The starting design is an antibody Fv that settles into no dependable position on its target, an archaeal DUF5655 domain-containing protein. Every structure and binding outcome here is computed, not measured.

Target sequence: MGKFGEGVRTSPTDTYLSILKGGKKFAVVQATSNRLDIGIKLKGVPAKGRFEDSGPWKGMVTHRVRISDPKQIDAELFTWLKQAYDKA

Starting design: VH: QVQLQESGPGLVKPSETLSVTCTVSGGSINEEDVNWGWIRQPPGKGLEWIGSIYDEDYEDYNPSLKSRVTISVDTSKNQFSLKLSSVTAADTAVYYCARNGGGGGGDEGYPGEQYFAHWGQGTLVTVSS VL: DIQMTQSPSTLSASVGDSVTITCRASQSVDFYLAWYQQKPGKAPKLLIYKASTLASGVPSRFSGSGSGTEFTLTISSLQPDDFATYYCQQYDSSPITFGQGTKLEIK

Modelled complex:
């Protein structure tokens, strides 16, 4: 997150970690027993591949990326996060 | 605490458009991370989700109804509305508006998740000649 | 669409009994399952969300368990107020779907 520029903050809740730019949420992170789920707020981008529809989180974020392998934390994921940060 | 109330005509003729409005009080319809939804229940039968709306650019509809349904928001009146076109007797039901997830009203759940903690009391709409 | 199937459809029990209602999903919904109570002429009331989390103000004799495709609602030490219809609901995938309901009747 530090490489996205100014104003990135995190805000933990009892259930998930919110990631904010200037008080505006653009991503969330939730750990499950066997994976890490990253919600990303990026309206207007179609779901494709592992950049899937947000499922249970439709009111909060637009997309979800499910991470079950550390290799899935890659440049493509950071591209989506950067796009969400820029639009926030 | 958030309260929801449905209103609209109780009787609609076949082939016409069913319209119900939900008035929200004790909270703002523009609250972040919340969806506003419509659920219906034919008399003596189970619950059917109609659709939900976050804002005018983020809507989700039950595919079984998608060709006939529109959900809209009027922020100046703190209301959201359901329109269902080309109705038949099969559309006779109690229509509920609801708010998804947590937020106001003392429910500490997951904001933005698609379960419904707050419901209106429901309004029966009968489709009859 | 994910089909939600409840069993039994009707359940008779006495005050003080413990009962279990089952909800099965046609494919995994992870933990994204809610339970509702509905009395005649009233809106549904949220009991349980995220499979096992008790909603605010709901008595502790209600509990939920399960994940994936199989879930249960348990009501221990039934009270007169508990005789109602119960619905499960998945919210993992659109469209949101409900079980057909289980009517809990006084014996």
């Amino acid at each position: 997150m530090g490489k996205f520029g100014e104003g990135v903050r995190t805000s933990p809740t009892d259930t998930y970690l919110s990631i904010l730019k200037g008080g505006k949420k653009f991503a969330v992170v939730q750990a499950t027993s066997n994976r890490l789920d990253i919600g990303i707020k990026l309206k207007g981008v179609p779901a494709k591949g592992r950049f899937e529809d947000s499922g249970p989180w439709k009111g909060m974020v637009t997309h979800r990326v499910r991470i079950s392998d550390p290799k899935q934390i890659d440049a493509e994921l950071f591209t989506w996060l950067k796009q969400a940060y820029d639009k926030a | 605490q958030v309260q929801l109330q449905e209103s609209g005509p109780g009787l609609v003729k076949p082939s016409e458009t069913l319209s119900v409005t939900c008035t929200v009080s004790g909270g703002s319809i523009n609250e972040e991370d919340v969806n506003w939804g419509w659920i219906r229940q034919p008399p003596g039968k189970g619950l059917e989700w109609i659709g939900s709306i976050y804002d005018e650019d983020y809507e989700d509809y039950n595919p079984s109804l998608k060709s006939r349904v529109t959900i809209s928001v009027d922020t100046s009146k703190n209301q959201f509305s359901l329109k269902l076109s080309s109705v038949t007797a099969a559309d006779t039901a109690v229509y509920y508006c609801a708010r998804n997830g947590g937020g106001g009203g003392g429910d500490e759940g997951y904001p933005g998740e698609q379960y419904f903690a707050h419901w209106g009391q429901g309004t029966l709409v009968t489709v009859s000649s | 669409d994910i089909q939600m199937t409840q069993s039994p459809s009707t359940l008779s029990a006495s005050v003080g009994d413990s009962v279990t209602i089952t909800c099965r999903a046609s494919q995994s919904v992870d933990f994204y399952l809610a339970w509702y109570q509905q009395k005649p002429g009233k809106a549904p009331k949220l009991l349980i969300y995220k499979a096992s989390t008790l909603a605010s103000g709901v008595p502790s004799r209600f509990s939920g368990s399960g994940s994936g495709t199989e879930f249960t609602l348990t009501i221990s030490s039934l009270q007169p107020d508990d005789f109602a219809t119960y619905y499960c609901q998945q919210y993992d995938s659109s469209p949101i779907t409900f079980g057909q309901g289980t009517k809990l009747e006084i014996k």

H: and L: mark the binder's heavy and light chains, and residues without a prefix belong to the target. Numbering is sequential along each chain. Each mutant is built on the working design, the best so far, and compared with it.

## Mutant 1

Q: What do H:Y58V in CDR-H2 and H:N100D in CDR-H3 do, given that neither original residue has a known partner?

A: Predicted affinity is lower, and the starting design stays. The mutant has no reliable pose either, so no contact explains the drop.

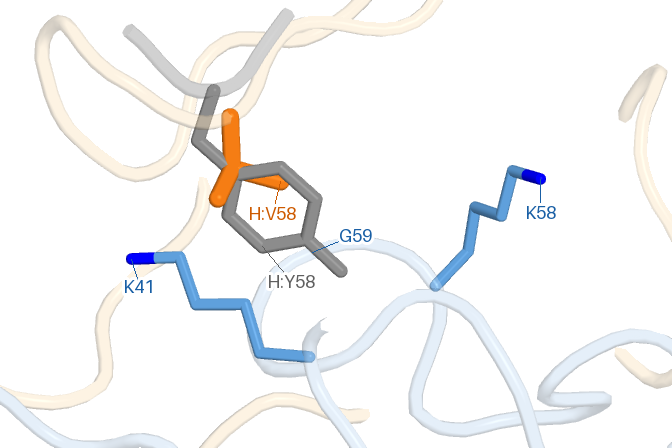
H:Y58V near K41, K58 and G59, with the old side chain gray, the new one orange and target residues blue. Dashes in these pictures mark polar contacts in a single prediction; the text counts only contacts that most of the models share.

## Mutant 2

Q: With no contacts yet established, how do H:N35K, H:Y58L, H:D60E and L:D92S fare?

A: Again predicted affinity is lower, and none is kept. The binder's placement remains uncertain, leaving the cause unknown.

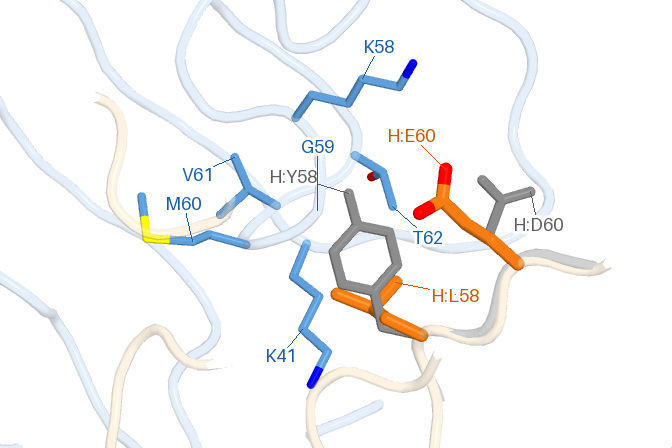
H:Y58L and H:D60E near K41 and the stretch from K58 to T62.

## Mutant 3

Q: What comes of H:V34I, H:Y54L, H:G103E and H:Y110L, spread over the three heavy-chain CDRs and all at positions without known contacts?

A: Predicted affinity is higher, and this becomes the working design. A defined pose emerges, with H:L110 against Y16, Q30, W57 and M60, and H:L54 against G59. H:E103 hydrogen-bonds to Y16, while H:I34 makes no lasting contact. Leucine plausibly suits the largely hydrophobic patch around W57, though the four substitutions share the credit.

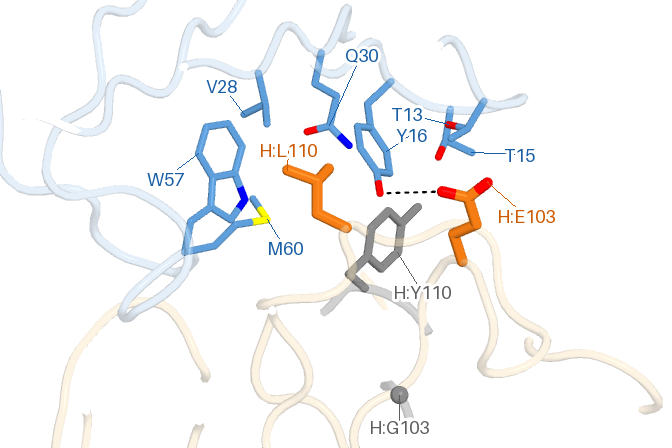
H:Y110L and H:G103E with T15, Y16, Q30, W57 and M60.

## Mutant 4

Q: In CDR-H1, H:D33 forms a salt bridge with K25 and rests on M60. In CDR-H3, H:G109 grazes Y16. What follows from H:D33Y and H:G109D?

A: Predicted affinity is much lower, so both are set aside. The pose becomes uncertain. This particular design may depend on the salt bridge or on glycine's flexibility, but the effects cannot be separated.

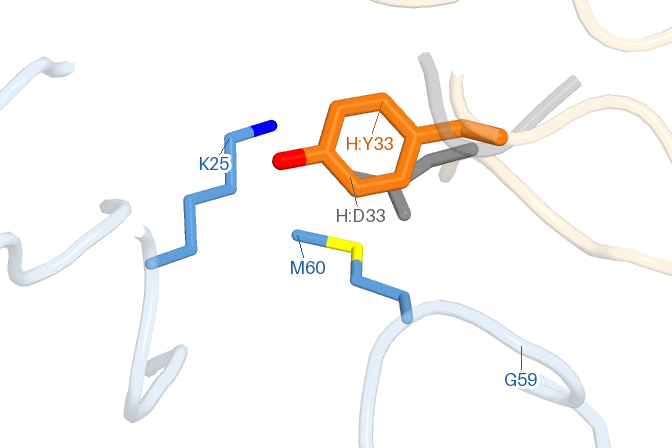
H:D33Y beside K25, G59 and M60.

## Mutant 5

Q: In CDR-L1, L:Y32 lies against P56. In CDR-L3, L:D92 brushes G55 and P56, and L:S94 meets K58. How does this target loop receive L:Y32W, L:D92I and L:S94F?

A: With much lower predicted affinity, and the working design stands. No trustworthy pose remains. Three bulkier, more hydrophobic side chains may crowd the loop.

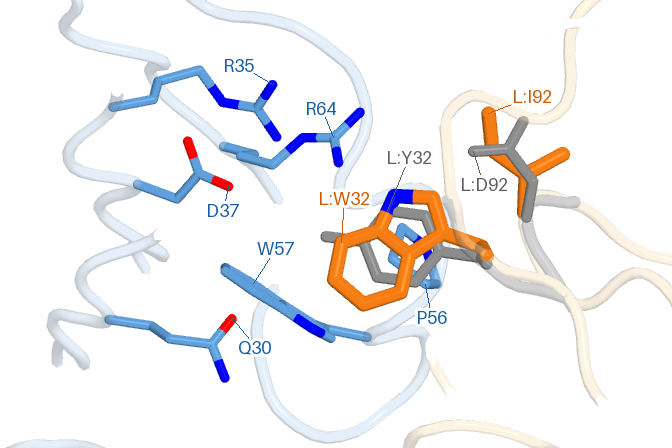
L:Y32W and L:D92I with R35, D37, P56, W57 and R64.

## Mutant 6

Q: H:L54 sits against G59, and H:P111 against Y16 and M60. What happens with H:L54Y, which restores the original tyrosine, and H:P111L?

A: Predicted affinity comes out lower, and neither is adopted. The pose is unresolved. Proline's rigidity may help shape CDR-H3 at this stage, but either substitution could be responsible.

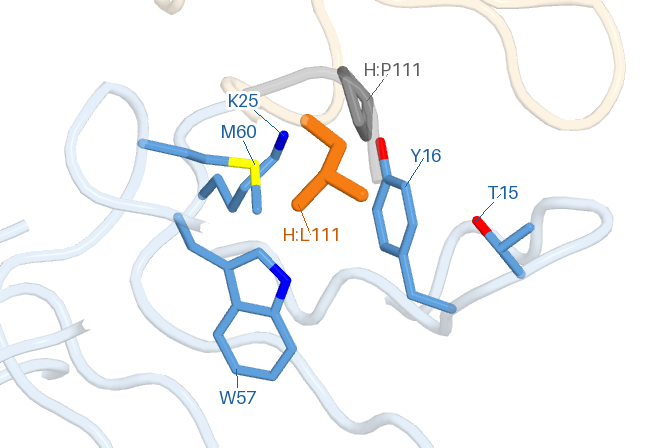
H:P111L among T15, Y16, K25, W57 and M60.

## Mutant 7

Q: H:Y58 rests on G59, while H:Q114 in CDR-H3 only skims P56. What is the effect of H:Y58E and H:Q114N?

A: Predicted affinity is higher, and both join the working design. H:E58 forms a salt bridge with K43. H:N114 makes a backbone-to-backbone hydrogen bond with P56 and also bonds to the backbone of P56 and K58. The shorter amide may fit this loop more closely, while the acid complements a lysine.

Elsewhere, L:Y91 now meets P56 and L:D92 pairs with R64, although H:E103 loses its bond to Y16 and H:E108 leaves T15.

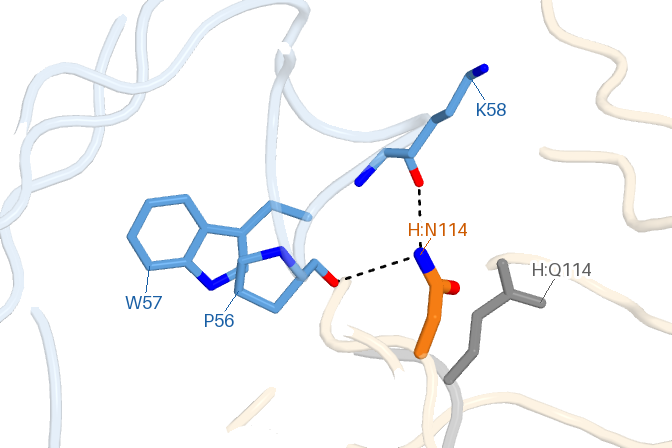
H:Q114N beside P56, W57 and K58.

## Mutant 8

Q: H:D33 still touches K25 and M60, but H:L110 now only brushes T15, Y16 and Q30. Where do H:D33E and H:L110N lead?

A: To lower predicted affinity, so the working design is retained. H:E33 keeps the salt bridge and packs against K25 and M60, and H:N110 hydrogen-bonds to T13 and T15. H:G105 gains a bond to D14, and H:E113 reaches T15 and Y16. These contacts do not explain the decline, though new hydrogen bonds may fail to repay the cost of stripping water from polar groups.

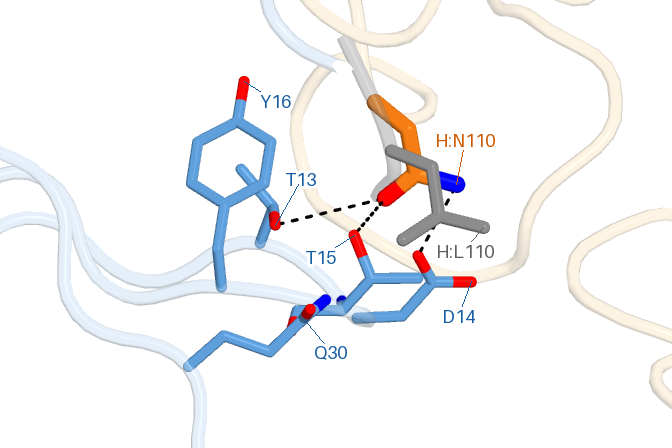
H:L110N with T13, D14, T15, Y16 and Q30.

## Mutant 9

Q: Within CDR-H3, H:G104 has no regular partner and H:P111 leans on Y16. What do H:G104D and H:P111L bring?

A: Predicted affinity is about the same, and neither is carried forward. H:D104 also finds no partner, H:L111 bonds to Y16 through its own backbone, and H:L54 gains contact with K58. One Y16 contact perhaps compensates for another, so proline does not appear essential here.

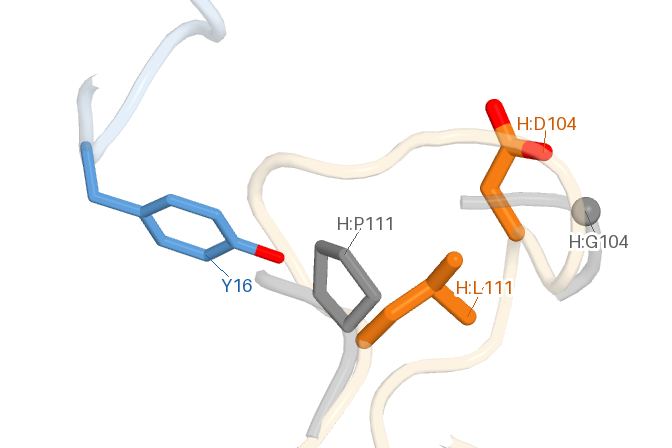
H:P111L and H:G104D, shown with Y16.

## Mutant 10

Q: H:G112 lightly touches P56, W57, K58 and M60. In CDR-L1, L:D30 forms salt bridges with R35 and R66, close to the like-charged D37. How do H:G112F and L:D30K perform?

A: Predicted affinity is far lower, and both are dropped. The binder loses its defined placement. A likely reading is that lysine repels the two arginines, or that the phenyl ring lacks room against the loop.

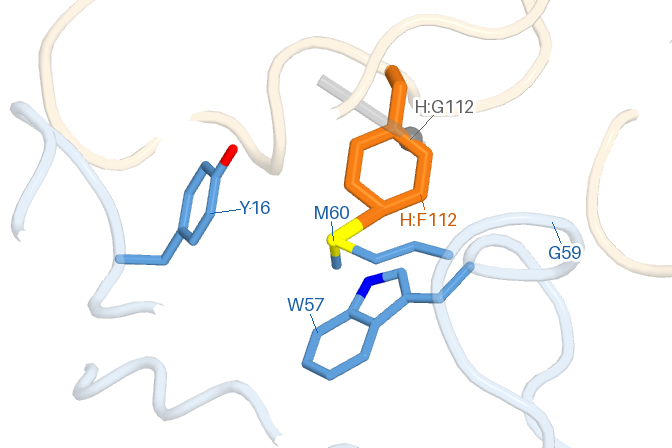
H:G112F with Y16, W57, G59 and M60.

## Mutant 11

Q: H:P111 contacts Y16, and H:E113 both packs against W57 and hydrogen-bonds to it. What results from H:P111W and H:E113S?

A: The working design stays, since the mutant's predicted affinity is much lower. Its pose is indeterminate. Serine may be too short to reach W57, and tryptophan may be too large for a site that tolerates leucine.

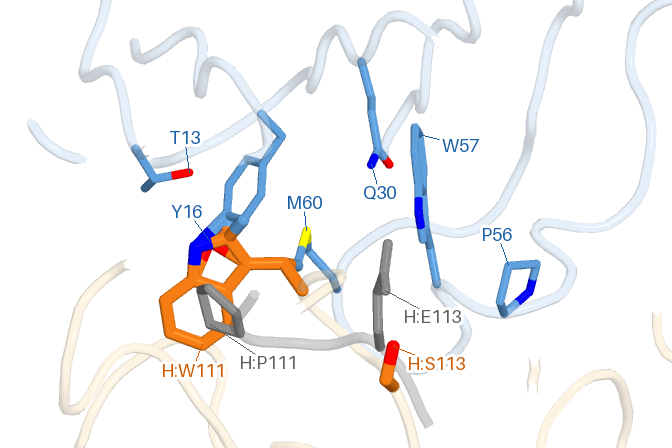
H:P111W and H:E113S with Y16, Q30, P56, W57 and M60.

## Mutant 12

Q: The backbone of H:G109 hydrogen-bonds to T15, while L:I96 in CDR-L3 makes no consistent contact. What about H:G109D with L:I96W?

A: This pair gives higher predicted affinity and enters the working design. H:D109 merely grazes Y16, whereas L:W96 packs against K58. An indole ring can cover lysine's long aliphatic stem, making it the likelier contributor, though it is not tested alone. H:G109D, also present in mutant 4, is evidently acceptable in this setting.

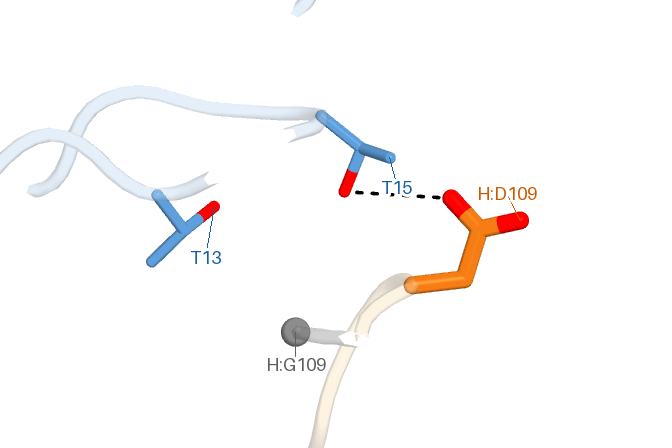
H:G109D near T13 and T15.

## Mutant 13

Q: H:E56 in CDR-H2 just reaches K24, H:E108 has no steady partner, and L:D30 pairs with R35 and R66. How do H:E56A, H:E108D and L:D30G turn out?

A: Predicted affinity is far lower, and all are discarded. H:A56 and L:G30 make no lasting contacts. H:D108 bonds to S11, L:Y32 bonds to D37 and H:L54 meets K58, but these gains probably cannot replace the arginine salt bridges, echoing mutant 10.

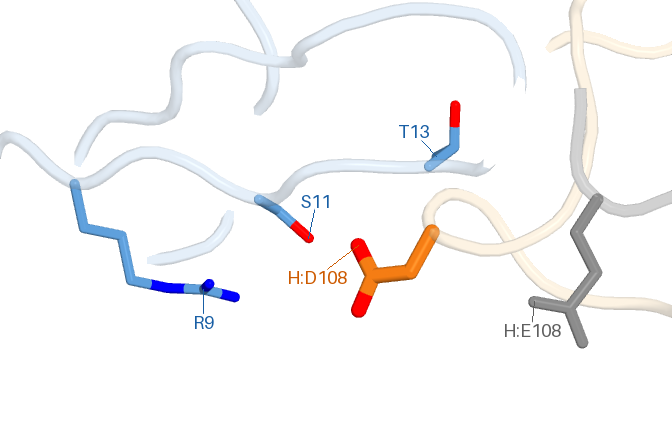
H:E108D near R9, S11 and T13.

## Mutant 14

Q: H:L110 packs against Y16, L:Y32 against P56, and L:S94 brushes K58. What changes with H:L110G, L:Y32H and L:S94I?

A: Much lower predicted affinity leaves the working design in place. H:G110 bonds to T15 through its backbone, L:H32 still meets P56, and L:I94 rests on K58. H:D109 approaches the like-charged D14, while L:D30 is no longer close to D37. Losing leucine's hydrophobic bulk may matter, consistent with mutant 8, but the contacts leave the size of the drop unclear.

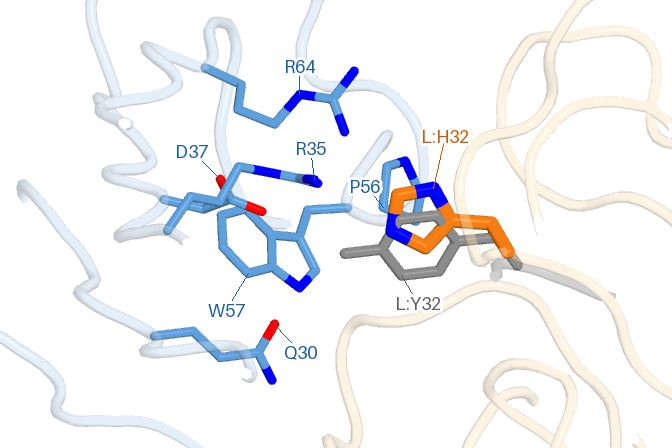
L:Y32H with Q30, R35, D37, P56, W57 and R64.

## Mutant 15

Q: H:D33 pairs with K25 and touches M60, H:L54 rests on G59, and H:G112 skims P56, W57, K58 and M60. What is the result of H:D33Y, H:L54Y and H:G112P?

A: Predicted affinity is higher, and all three are kept. H:Y33 bonds to the K25 backbone and packs against K25 and M60. H:Y54 covers K58 and G59, and H:P112 meets M60. H:E32 gains a salt bridge with K24, while H:E58 loses its own with K43. H:D109 bonds through its backbone to T13, though it sits near D14.

The rings probably add packing, and proline may stiffen CDR-H3. Both tyrosine substitutions appear earlier in mutants with lower predicted affinity, so their value seems to depend on the surrounding residues.

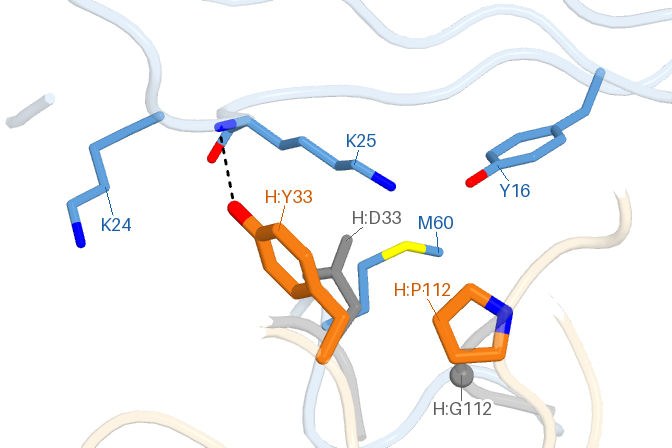
H:D33Y and H:G112P with Y16, K24, K25 and M60.

## What the predictions favor

Mutant 15 is the best design overall, with a confidently modelled interface and far higher predicted affinity than the start.

Final design: VH: QVQLQESGPGLVKPSETLSVTCTVSGGSINEEYINWGWIRQPPGKGLEWIGSIYDEDEEDYNPSLKSRVTISVDTSKNQFSLKLSSVTAADTAVYYCARNGGEGGGDEDLPPENYFAHWGQGTLVTVSS VL: DIQMTQSPSTLSASVGDSVTITCRASQSVDFYLAWYQQKPGKAPKLLIYKASTLASGVPSRFSGSGSGTEFTLTISSLQPDDFATYYCQQYDSSPWTFGQGTKLEIK

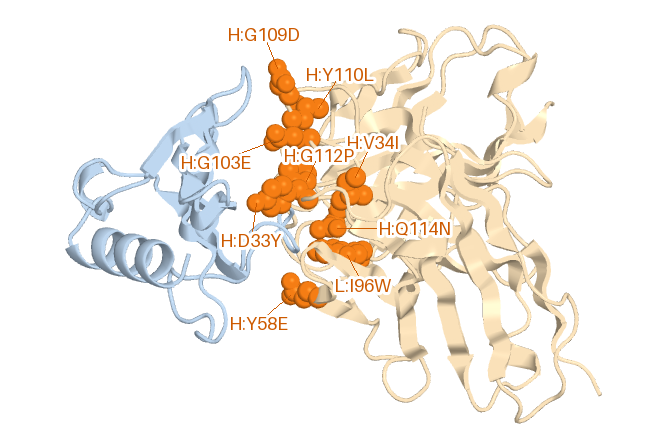
The final complex, with the target pale blue, the binder pale orange and side chains that differ from the start as orange spheres.

The predictions favor enclosing the target loop from P56 to M60. Aromatic rings line it, with L:Y32 and L:Y91 on P56, H:Y54 and L:W96 on K58, and H:Y33 on M60 alongside the compact H:P112. H:N35 and H:N114 hydrogen-bond to its backbone, and H:E113 holds W57. At the neighboring loop, modest hydrophobic side chains, H:L110 and H:P111, suit T15 and Y16.

Acids are favored opposite the target's many basic residues. L:D30 pairs with R35 and R66, L:D92 with R64, H:E32 with K24, H:E103 with K25, H:E56 with K41 and K43, and H:D60 with K58.

Although each is tested only alongside other substitutions, the changes to avoid are removing or reversing the charge of L:D30, replacing H:L110 with glycine or asparagine, shortening H:E113, swapping out L:Y32, and putting large aromatics at H:111 or H:112.